Biochemist: The target is a putative beta-lactamase-inhibitor-like PepSY-like domain-containing protein from the Chryseobacterium group: MKPIIYLCIFCLSIFTQAQEKEIPVDKVPQGISNYIKKHFPDSKIVKLTEENTKFGTEYNVSLDNKIELDFDHKNQLEDIESKSMQELPNSVVPKNVWDYAKANYLTQQIIGWEKENKKQRLDLSNGWVLEFNEKGIFLGIKK

The starting design is a 63-residue minibinder: QESEEEREEIERRLNRMLERDYRELVEDLPEYGETTSYEQFRAMNENYYRGYLRRLFAERRQQ

Computed backbone of the complex, before any changes:
């Protein structure tokens, strides 16, 4: 009887991990640099990391005002957070999502926005998270 | 500033918008319809939609 040969990929045990890698800030993609110049004209990038994913390269950008930005493999903003709790500029959040939050949660600062899985989330300074669909229709809150 | 006729039209449009948006939302996110009724959705969104419609009608008066 002939032995059955199994293809084993365990020899990849030394395979390099798909991890974030800090790179020089002057290597920031132009589209991301332009986005930051437009929305944060008085800030500088202090840290740039890249992550290679199966869909392409994603970037995390840290600004000197403690804004953290994540861009997807198409260099589109996916996540933004104000680590200082300073309110985000309204220009980085979809207008209807921003307007809903300001109309209904007037006393709160908007300190985070993200998109994932056909939803958007908005972080308020009181720790509440507002959820919206892709079109910006309000779905509810997580307290 | 709003006429009675404008208020009535705003309410008709409000009802259509809420019903349409809930239907489209549940079609796109079926699990949302399992946890959130139309009445809950309406309660969360009604005043915001009404405010939008009031602004739209006010802009039309300023031409």
């Amino acid at each position: 009887m002939k032995p059955i040969i199994y293809l084993c990929i365990f020899c990849l045990s030394i395979f390099t991990q798909a991890q974030e890698k800090e790179i020089p800030v002057d290597k920031v993609p132009q589209g991301i640099s332009n986005y930051i110049k437009k929305h944060f004209p008085d800030s500088k990038i202090v840290k740039l990391t890249e992550e290679n994913t199966k869909f392409g390269t994603e970037y995390n950008v840290s600004l000197d005002n403690k804004i953290e930005l994540d861009f997807d493999h198409k260099n589109q903003l996916e996540d933004i957070e104000s680590k200082s709790m300073q309110e985000l500029p309204n220009s980085v959040v979809p207008k209807n999502v921003w307007d809903y939050a300001k109309a209904n949660y007037l006393t709160q600062q908007i300190i985070g926005w993200e998109k994932e899985n056909k939803k958007q989330r908005l972080d308020l300074s009181n720790g509440w998270v507002l959820e919206f669909n892709e079109k910006g229709i309000f779905l509810g809150i997580k307290k | 500033q709003e006429s009675e006729e404008e208020r009535e039209e705003i309410e008709r449009r409000l009802n259509r918008m809420l019903e349409r948006d809930y239907r489209e939302l549940v079609e796109d996110l079926p699990e949302y319809g399992e946890t959130t009724s139309y009445e809950q959705f309406r309660a969360m969104n009604e005043n915001y939609y009404r405010g939008y419609l009031r602004r739209l009608f006010a802009e039309r008066r300023q031409q």

Where do they meet?

Structural biologist: The binder's first two helices lie against target Asn133, Ile137 and Leu139. Its third helix covers target Ile137 through Gly140 and reaches a helix bearing Asp99, Tyr100 and Ala103. Every residue we discuss numbered above 63 is the target's, and the rest are the binder's. All structures and binding effects here are inferred by computation, not observed.

Biochemist: The first step puts tryptophan in place of both Asp21 and Asp28, leucine in place of Asn45 and histidine in place of Tyr48. What happens?

Structural biologist: Asp21 rests on target Ile137, Asp28 grazes Lys118, Asn45 hydrogen-bonds to the Phe138 backbone, and Tyr48 lies against Asp99, Tyr100 and Ala103. The variant scores far below the start, with no reliable pose. Leucine cannot make that side-chain hydrogen bond, but any of these mutations could be responsible.

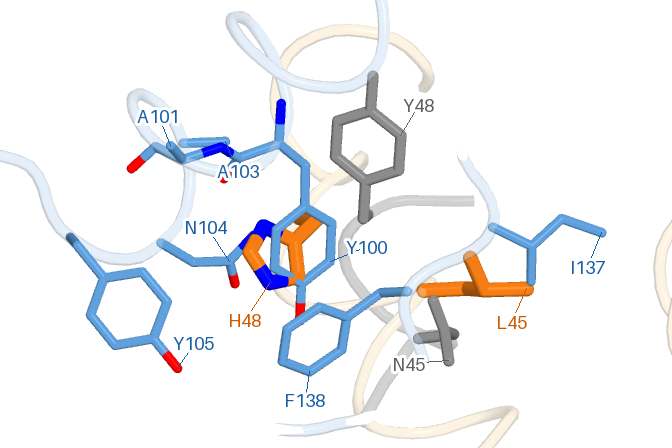
Histidine in place of Tyr48 and leucine in place of Asn45, overlaid on the earlier pose, with old side chains gray, new ones orange and target residues, including Tyr100 and Phe138, blue. Here and below, any dashes link polar atoms that lie close in one sampled model; the description keeps to bonds found in a majority of the models.

Biochemist: What about glutamate in place of both Asp28 and Phe41, alanine in place of Leu29 and leucine in place of Tyr32?

Structural biologist: Leu29 touches target Lys118, which Asp28 skims. Tyr32 leans on Leu139 and hydrogen-bonds to its backbone, while Phe41 covers Ile137. Predicted binding is far weaker, and the binder's placement becomes uncertain. Removing so much nonpolar surface is a plausible cause.

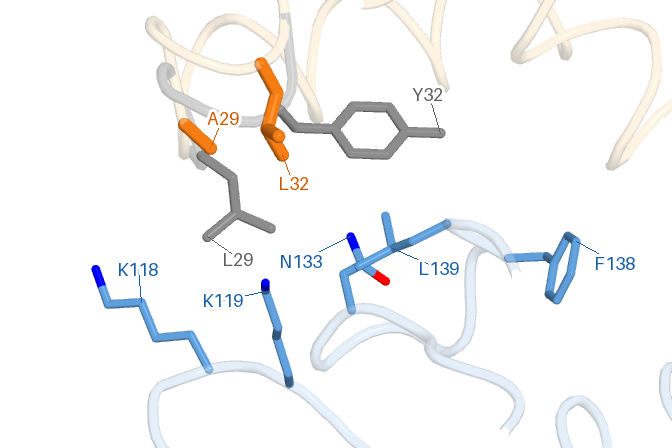
Leucine in place of Tyr32 and alanine in place of Leu29, overlaid on the earlier pose near target Lys118 and Leu139.

Biochemist: And aspartate in place of Asn15?

Structural biologist: Asn15, on the first helix, has no lasting target contact. The variant scores about level with the start. Aspartate finds no partner either, and the mutation is not kept.

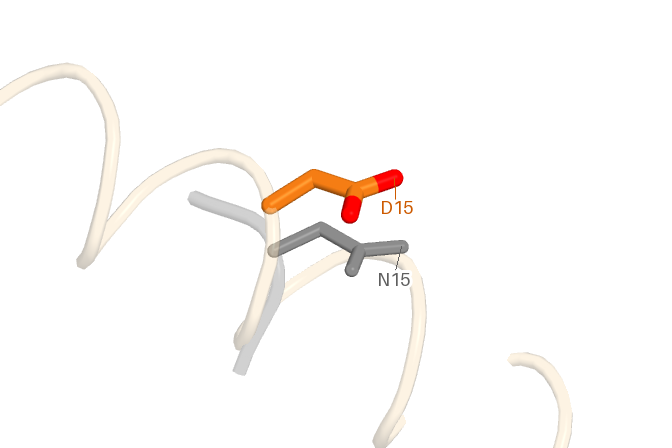
Aspartate in place of Asn15, with no target residue nearby.

Biochemist: What does isoleucine in place of Tyr48 do?

Structural biologist: The tyrosine meets the target helix at Asp99, Tyr100 and Ala103. Predicted binding is weaker, without a dependable pose. A shorter, branched side chain probably cannot cover that surface as a broad ring does.

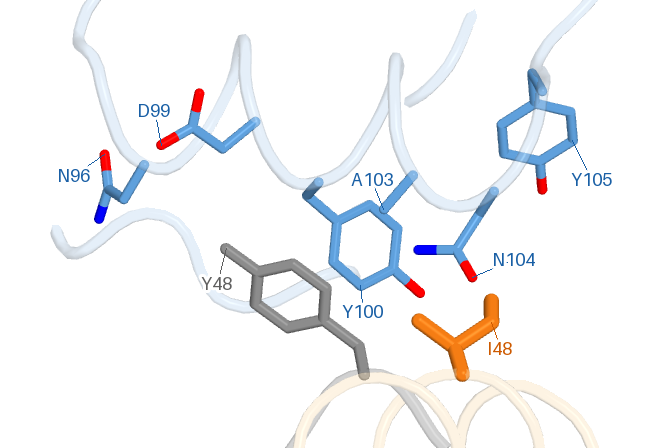
Isoleucine in place of Tyr48, beside target Asp99, Tyr100 and Ala103.

Biochemist: How about phenylalanine in place of Leu25, leucine in place of Met44 and serine in place of Asn45?

Structural biologist: Leu25 touches target Asn133 and Leu139. Met44 lies along Phe138 through Gly140, its backbone hydrogen-bonded to Tyr100, and Asn45 bonds to the Phe138 backbone. This scores far below the start. No trustworthy pose emerges, so a disturbed fit along the target strand is only a guess.

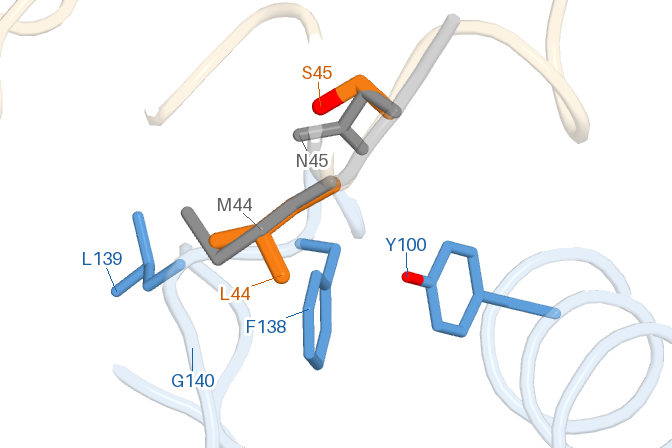
Leucine in place of Met44 and serine in place of Asn45, overlaid on the earlier pose near target Tyr100 and Phe138.

Biochemist: And alanine in place of Glu27?

Structural biologist: Glu27, on the first helix, does not engage the target. Predicted binding is essentially unchanged. Alanine makes no contact either, and the start remains the running best.

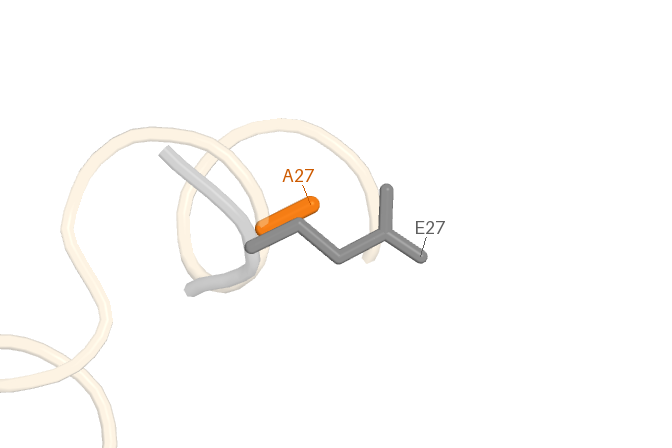
Alanine in place of Glu27, with no target residue in range.

Biochemist: What comes of methionine in place of Asp21?

Structural biologist: Asp21 holds a charge against target Ile137. The variant scores above the start and becomes the running best. Methionine touches the same isoleucine, and its nonpolar chain probably suits that neighbor better. The gain comes despite the loss of a salt bridge between binder Glu24 and target Lys135.

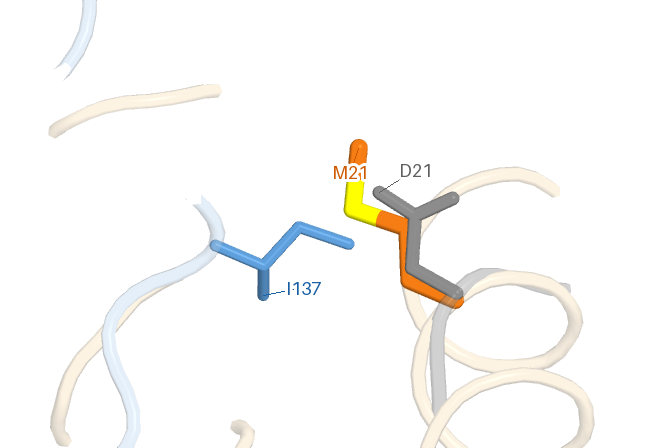
Methionine in place of Asp21, beside target Ile137.

Biochemist: Next come aspartate in place of Asn15, methionine in place of Leu29 and phenylalanine in place of Tyr48. How do they fare?

Structural biologist: Asn15 is off the interface, the loop residue Leu29 now touches target Lys119, and Tyr48 meets Tyr100 and Ala103. Predicted binding is far stronger, and all three mutations carry forward. Met29 reaches Leu139 as well as Lys119, while Phe48 adds Asp99 to its neighbors. A flexible chain and a ring without a hydroxyl may both settle more snugly, though their effects cannot be separated. Asp15 made little difference alone.

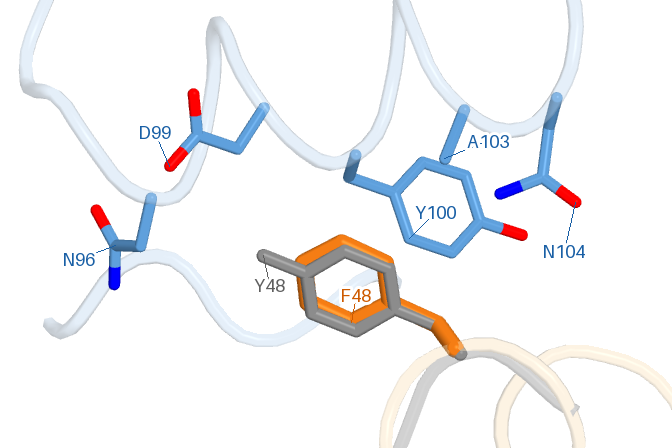
Phenylalanine in place of Tyr48, beside target Asp99, Tyr100 and Ala103.

Biochemist: What about histidine in place of Asn45?

Structural biologist: Asn45 hydrogen-bonds to the backbone of target Phe138. The variant scores far below the running best. Histidine retains that bond and presses against Phe138, but binder Met44 loses contact with Gly140. The bulkier ring may unsettle its neighbor, so preserving a hydrogen bond is apparently not enough.

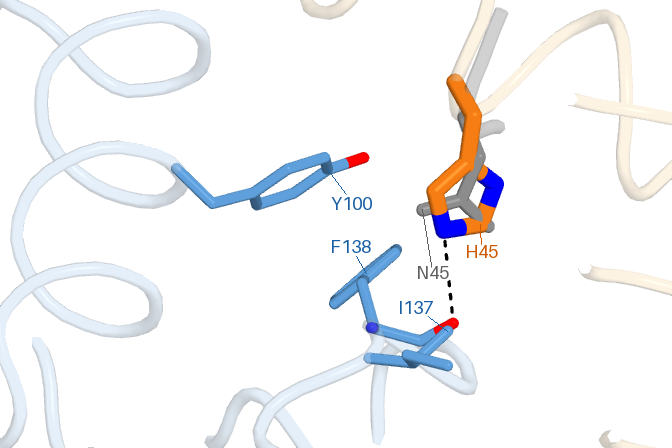
Histidine in place of Asn45, near target Tyr100, Ile137 and Phe138.

Biochemist: And methionine in place of both Leu25 and Phe41, phenylalanine in place of Met29 and histidine in place of Phe48?

Structural biologist: Leu25 meets target Asn133 and Leu139, Met29 spans Lys119 and Leu139, Phe41 covers Ile137, and Phe48 sits on the target helix. Predicted binding is far weaker, with no settled pose. Several nonpolar contacts change together, so the cause is unresolved.

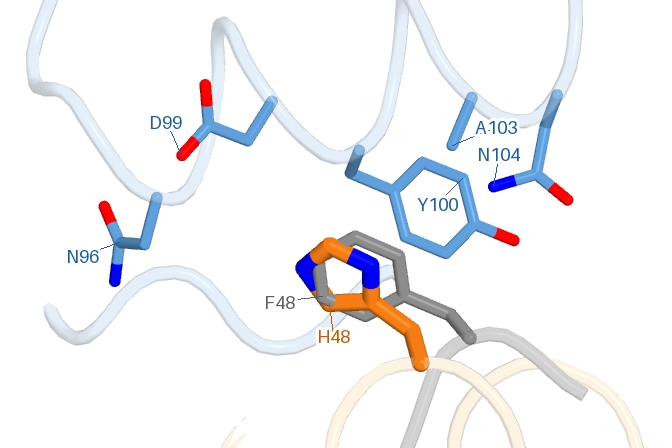
Histidine in place of Phe48, near target Asp99, Tyr100 and Ala103.

Biochemist: What follows from arginine in place of Glu24 and leucine in place of both Met44 and Phe48?

Structural biologist: Glu24 only brushes target Lys135. Met44 lies over Phe138 and Gly140, and Phe48 over Asp99, Tyr100 and Ala103. This scores far below the running best and cannot be placed reliably. Leucine keeps both positions nonpolar, so shape may matter, although arginine could also contribute.

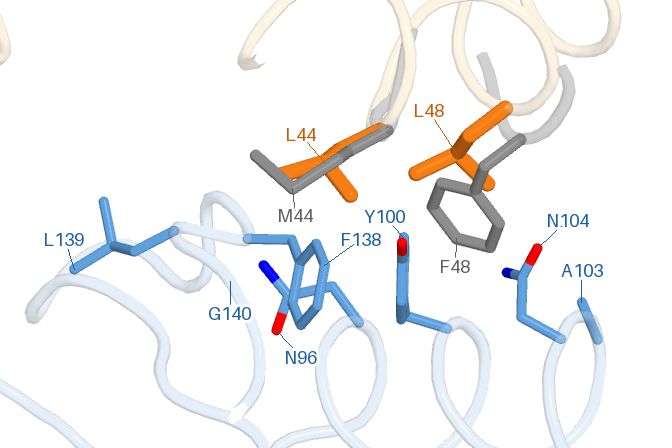
Leucine in place of both Met44 and Phe48, near target Tyr100, Ala103 and Phe138.

Biochemist: How about lysine in place of Tyr52?

Structural biologist: Tyr52, on the third helix, has no regular partner on the target. Predicted binding is stronger, making this the running best. Lys52 hydrogen-bonds to target Asn96, as binder Tyr49 now does, and Phe48 also touches it. The long, flexible donor seems to extend the interface to this polar residue.

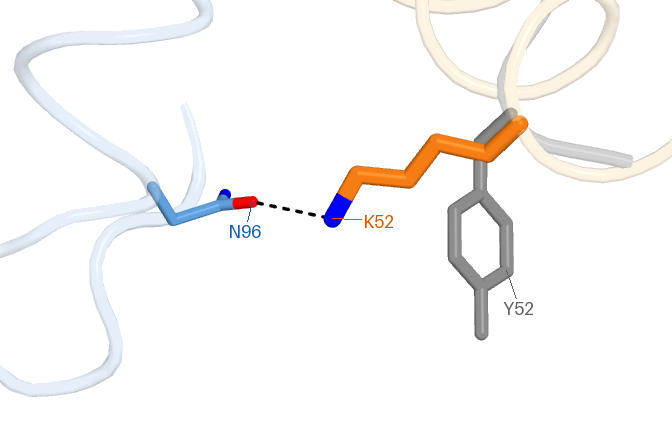
Lysine in place of Tyr52, beside target Asn96.

Biochemist: And glutamine in place of Leu56?

Structural biologist: Leu56 lies farther along that helix, clear of the target. The variant scores about the same. Glutamine also stays clear and is not retained.

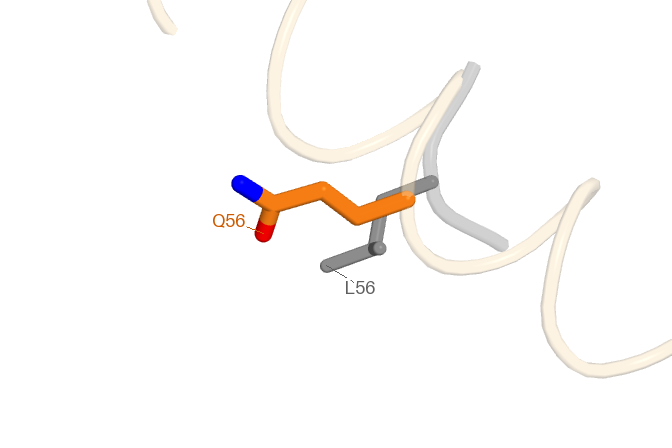
Glutamine in place of Leu56, with no target residue nearby.

Biochemist: What about histidine in place of Phe57?

Structural biologist: Phe57 is likewise outside the interface. Predicted binding hardly moves. Histidine gains no contact, and the running best stands.

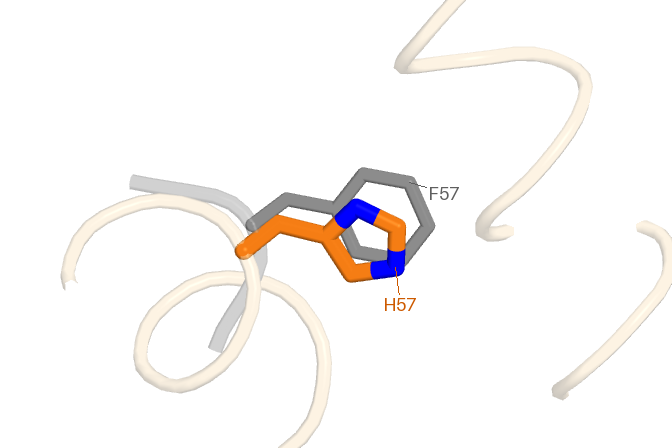
Histidine in place of Phe57, with no target residue in range.

Biochemist: Suppose histidine in place of Phe57 comes with glycine in place of Gln1 and alanine in place of Glu27?

Structural biologist: None of the original residues holds on to the target. The combination scores about level with the running best and is not adopted. A salt bridge appears between binder Asp28 and target Lys118 without evident benefit, perhaps because water competes for those charges.

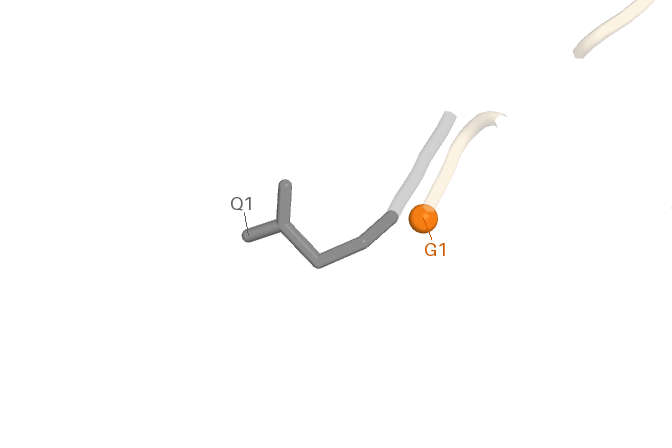
Glycine in place of Gln1, with no target residue close by.

Biochemist: What does tryptophan in place of Met29 do?

Structural biologist: In the running best, Met29 rests against target Lys119. Predicted binding is weaker. Tryptophan touches the same lysine, so the contacts do not explain the loss, though its rigid bulk may suit the loop poorly.

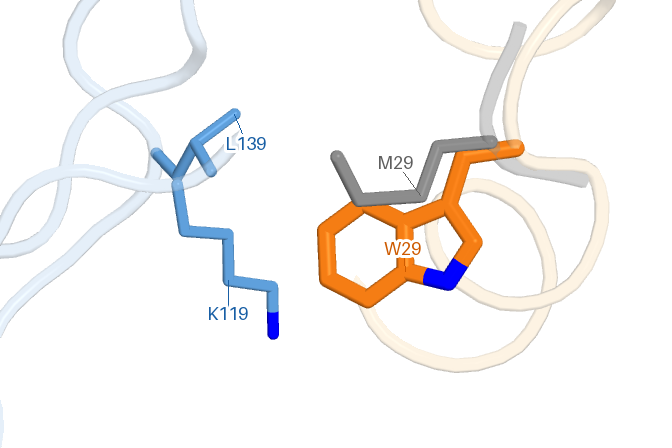
Tryptophan in place of Met29, near target Lys119 and Leu139.

Biochemist: And serine in place of Arg7, glutamate in place of Arg13, phenylalanine in place of Met21 and aspartate in place of Glu24?

Structural biologist: Of these first-helix residues, only Met21 consistently touches the target, at Ile137. The variant scores above the running best, and all four mutations carry forward. Phe21 stays on Ile137, the other three make no stable contact, and binder Met29 leaves Lys119. The ring may cover the isoleucine better, but the binder also becomes more negative, so no single mutation earns the credit.

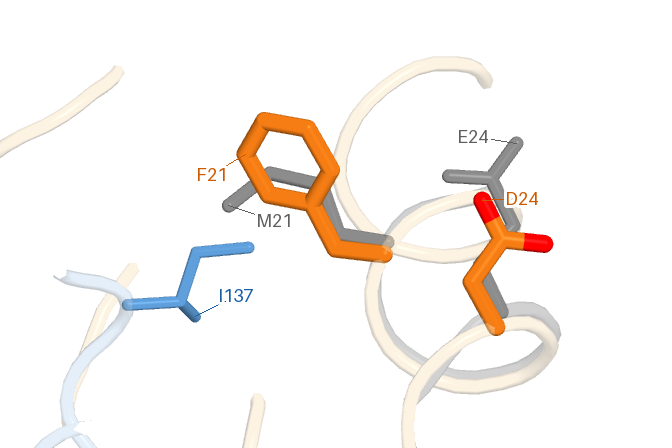
Phenylalanine in place of Met21 and aspartate in place of Glu24, with target Ile137.

Biochemist: How does serine in place of Leu25 fare?

Structural biologist: Leu25 nestles against target Asn133 and Leu139. Predicted binding is about the same, and leucine stays. Serine hydrogen-bonds to Asn133 while binder Met29 regains Lys119, which may offset the lost packing.

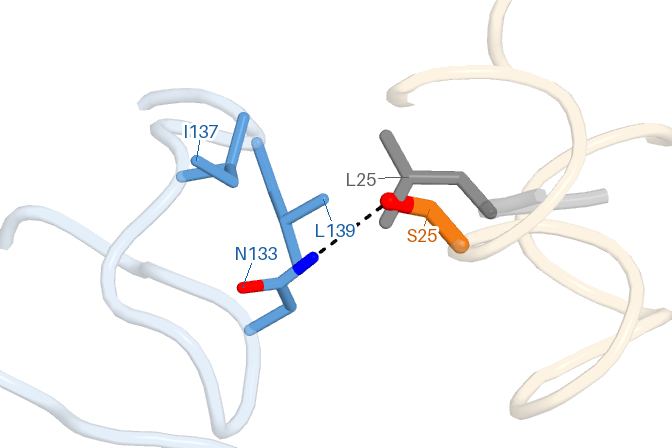
Serine in place of Leu25, near target Asn133, Ile137 and Leu139.

Biochemist: What about tyrosine in place of both Phe21 and Phe41, glutamine in place of Asp28 and arginine in place of Asn45?

Structural biologist: Both phenylalanines touch target Ile137, Asp28 grazes Lys118, and Asn45 bonds to the Phe138 backbone. This step scores far below the running best, leaving the pose uncertain. Arginine may crowd the strand, or the hydroxyls may sit poorly beside Ile137.

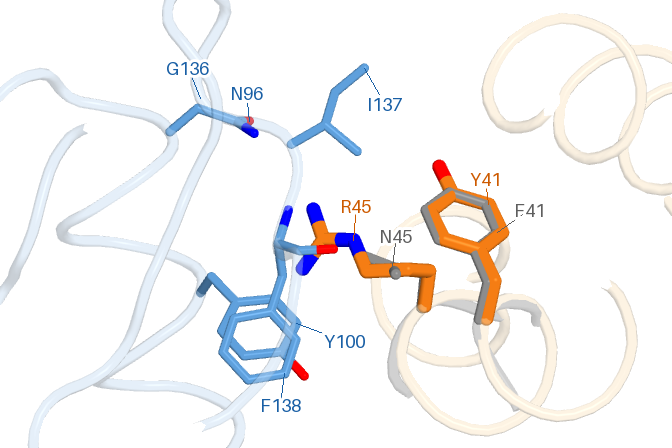
Arginine in place of Asn45 and tyrosine in place of Phe41, overlaid on the earlier pose near target Tyr100, Ile137 and Phe138.

Biochemist: Which design is best overall?

Structural biologist: It carries Ser7, Glu13, Asp15, Phe21, Asp24, Met29, Phe48 and Lys52. Its predicted binding is far stronger than the start's, with a confidently modelled interface: QESEEESEEIERELDRMLERFYRDLVEDMPEYGETTSYEQFRAMNENFYRGKLRRLFAERRQQ

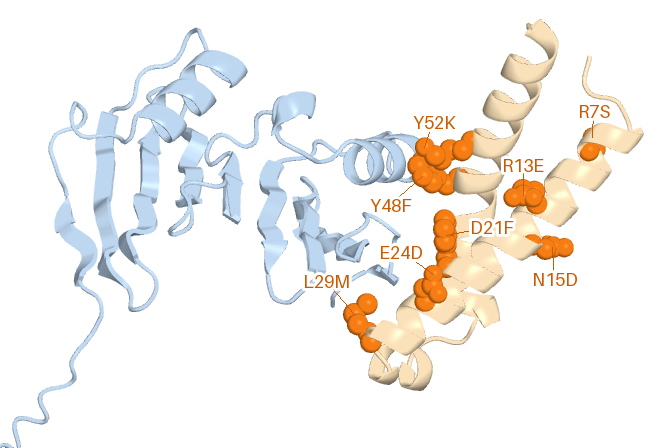
The final complex, with the target pale blue, the binder pale orange and side chains that differ from the start as orange spheres.

Biochemist: So what does this target want from a binder?

Structural biologist: The predictions favor nonpolar cover for target Ile137, from Phe41 and from phenylalanine or methionine at position 21. Target Leu139 is covered by Leu25, Met29 and Tyr32, which also hydrogen-bonds to its backbone, though serine is tolerated at 25. Along the strand they favor Met44 over Phe138 and Gly140, beside a compact Asn45 that bonds to the target backbone. At the target helix they favor a phenyl ring at 48, with Tyr49 and Lys52 as hydrogen-bond partners for Asn96.

They disfavor histidine at 45, isoleucine at 48 and tryptophan at 29. The case for preserving Tyr32, Phe41 and Met44 is less direct, since they change only alongside other residues. Isolated mutations away from the interface, at 15, 27, 56 and 57, leave predicted binding much as it is.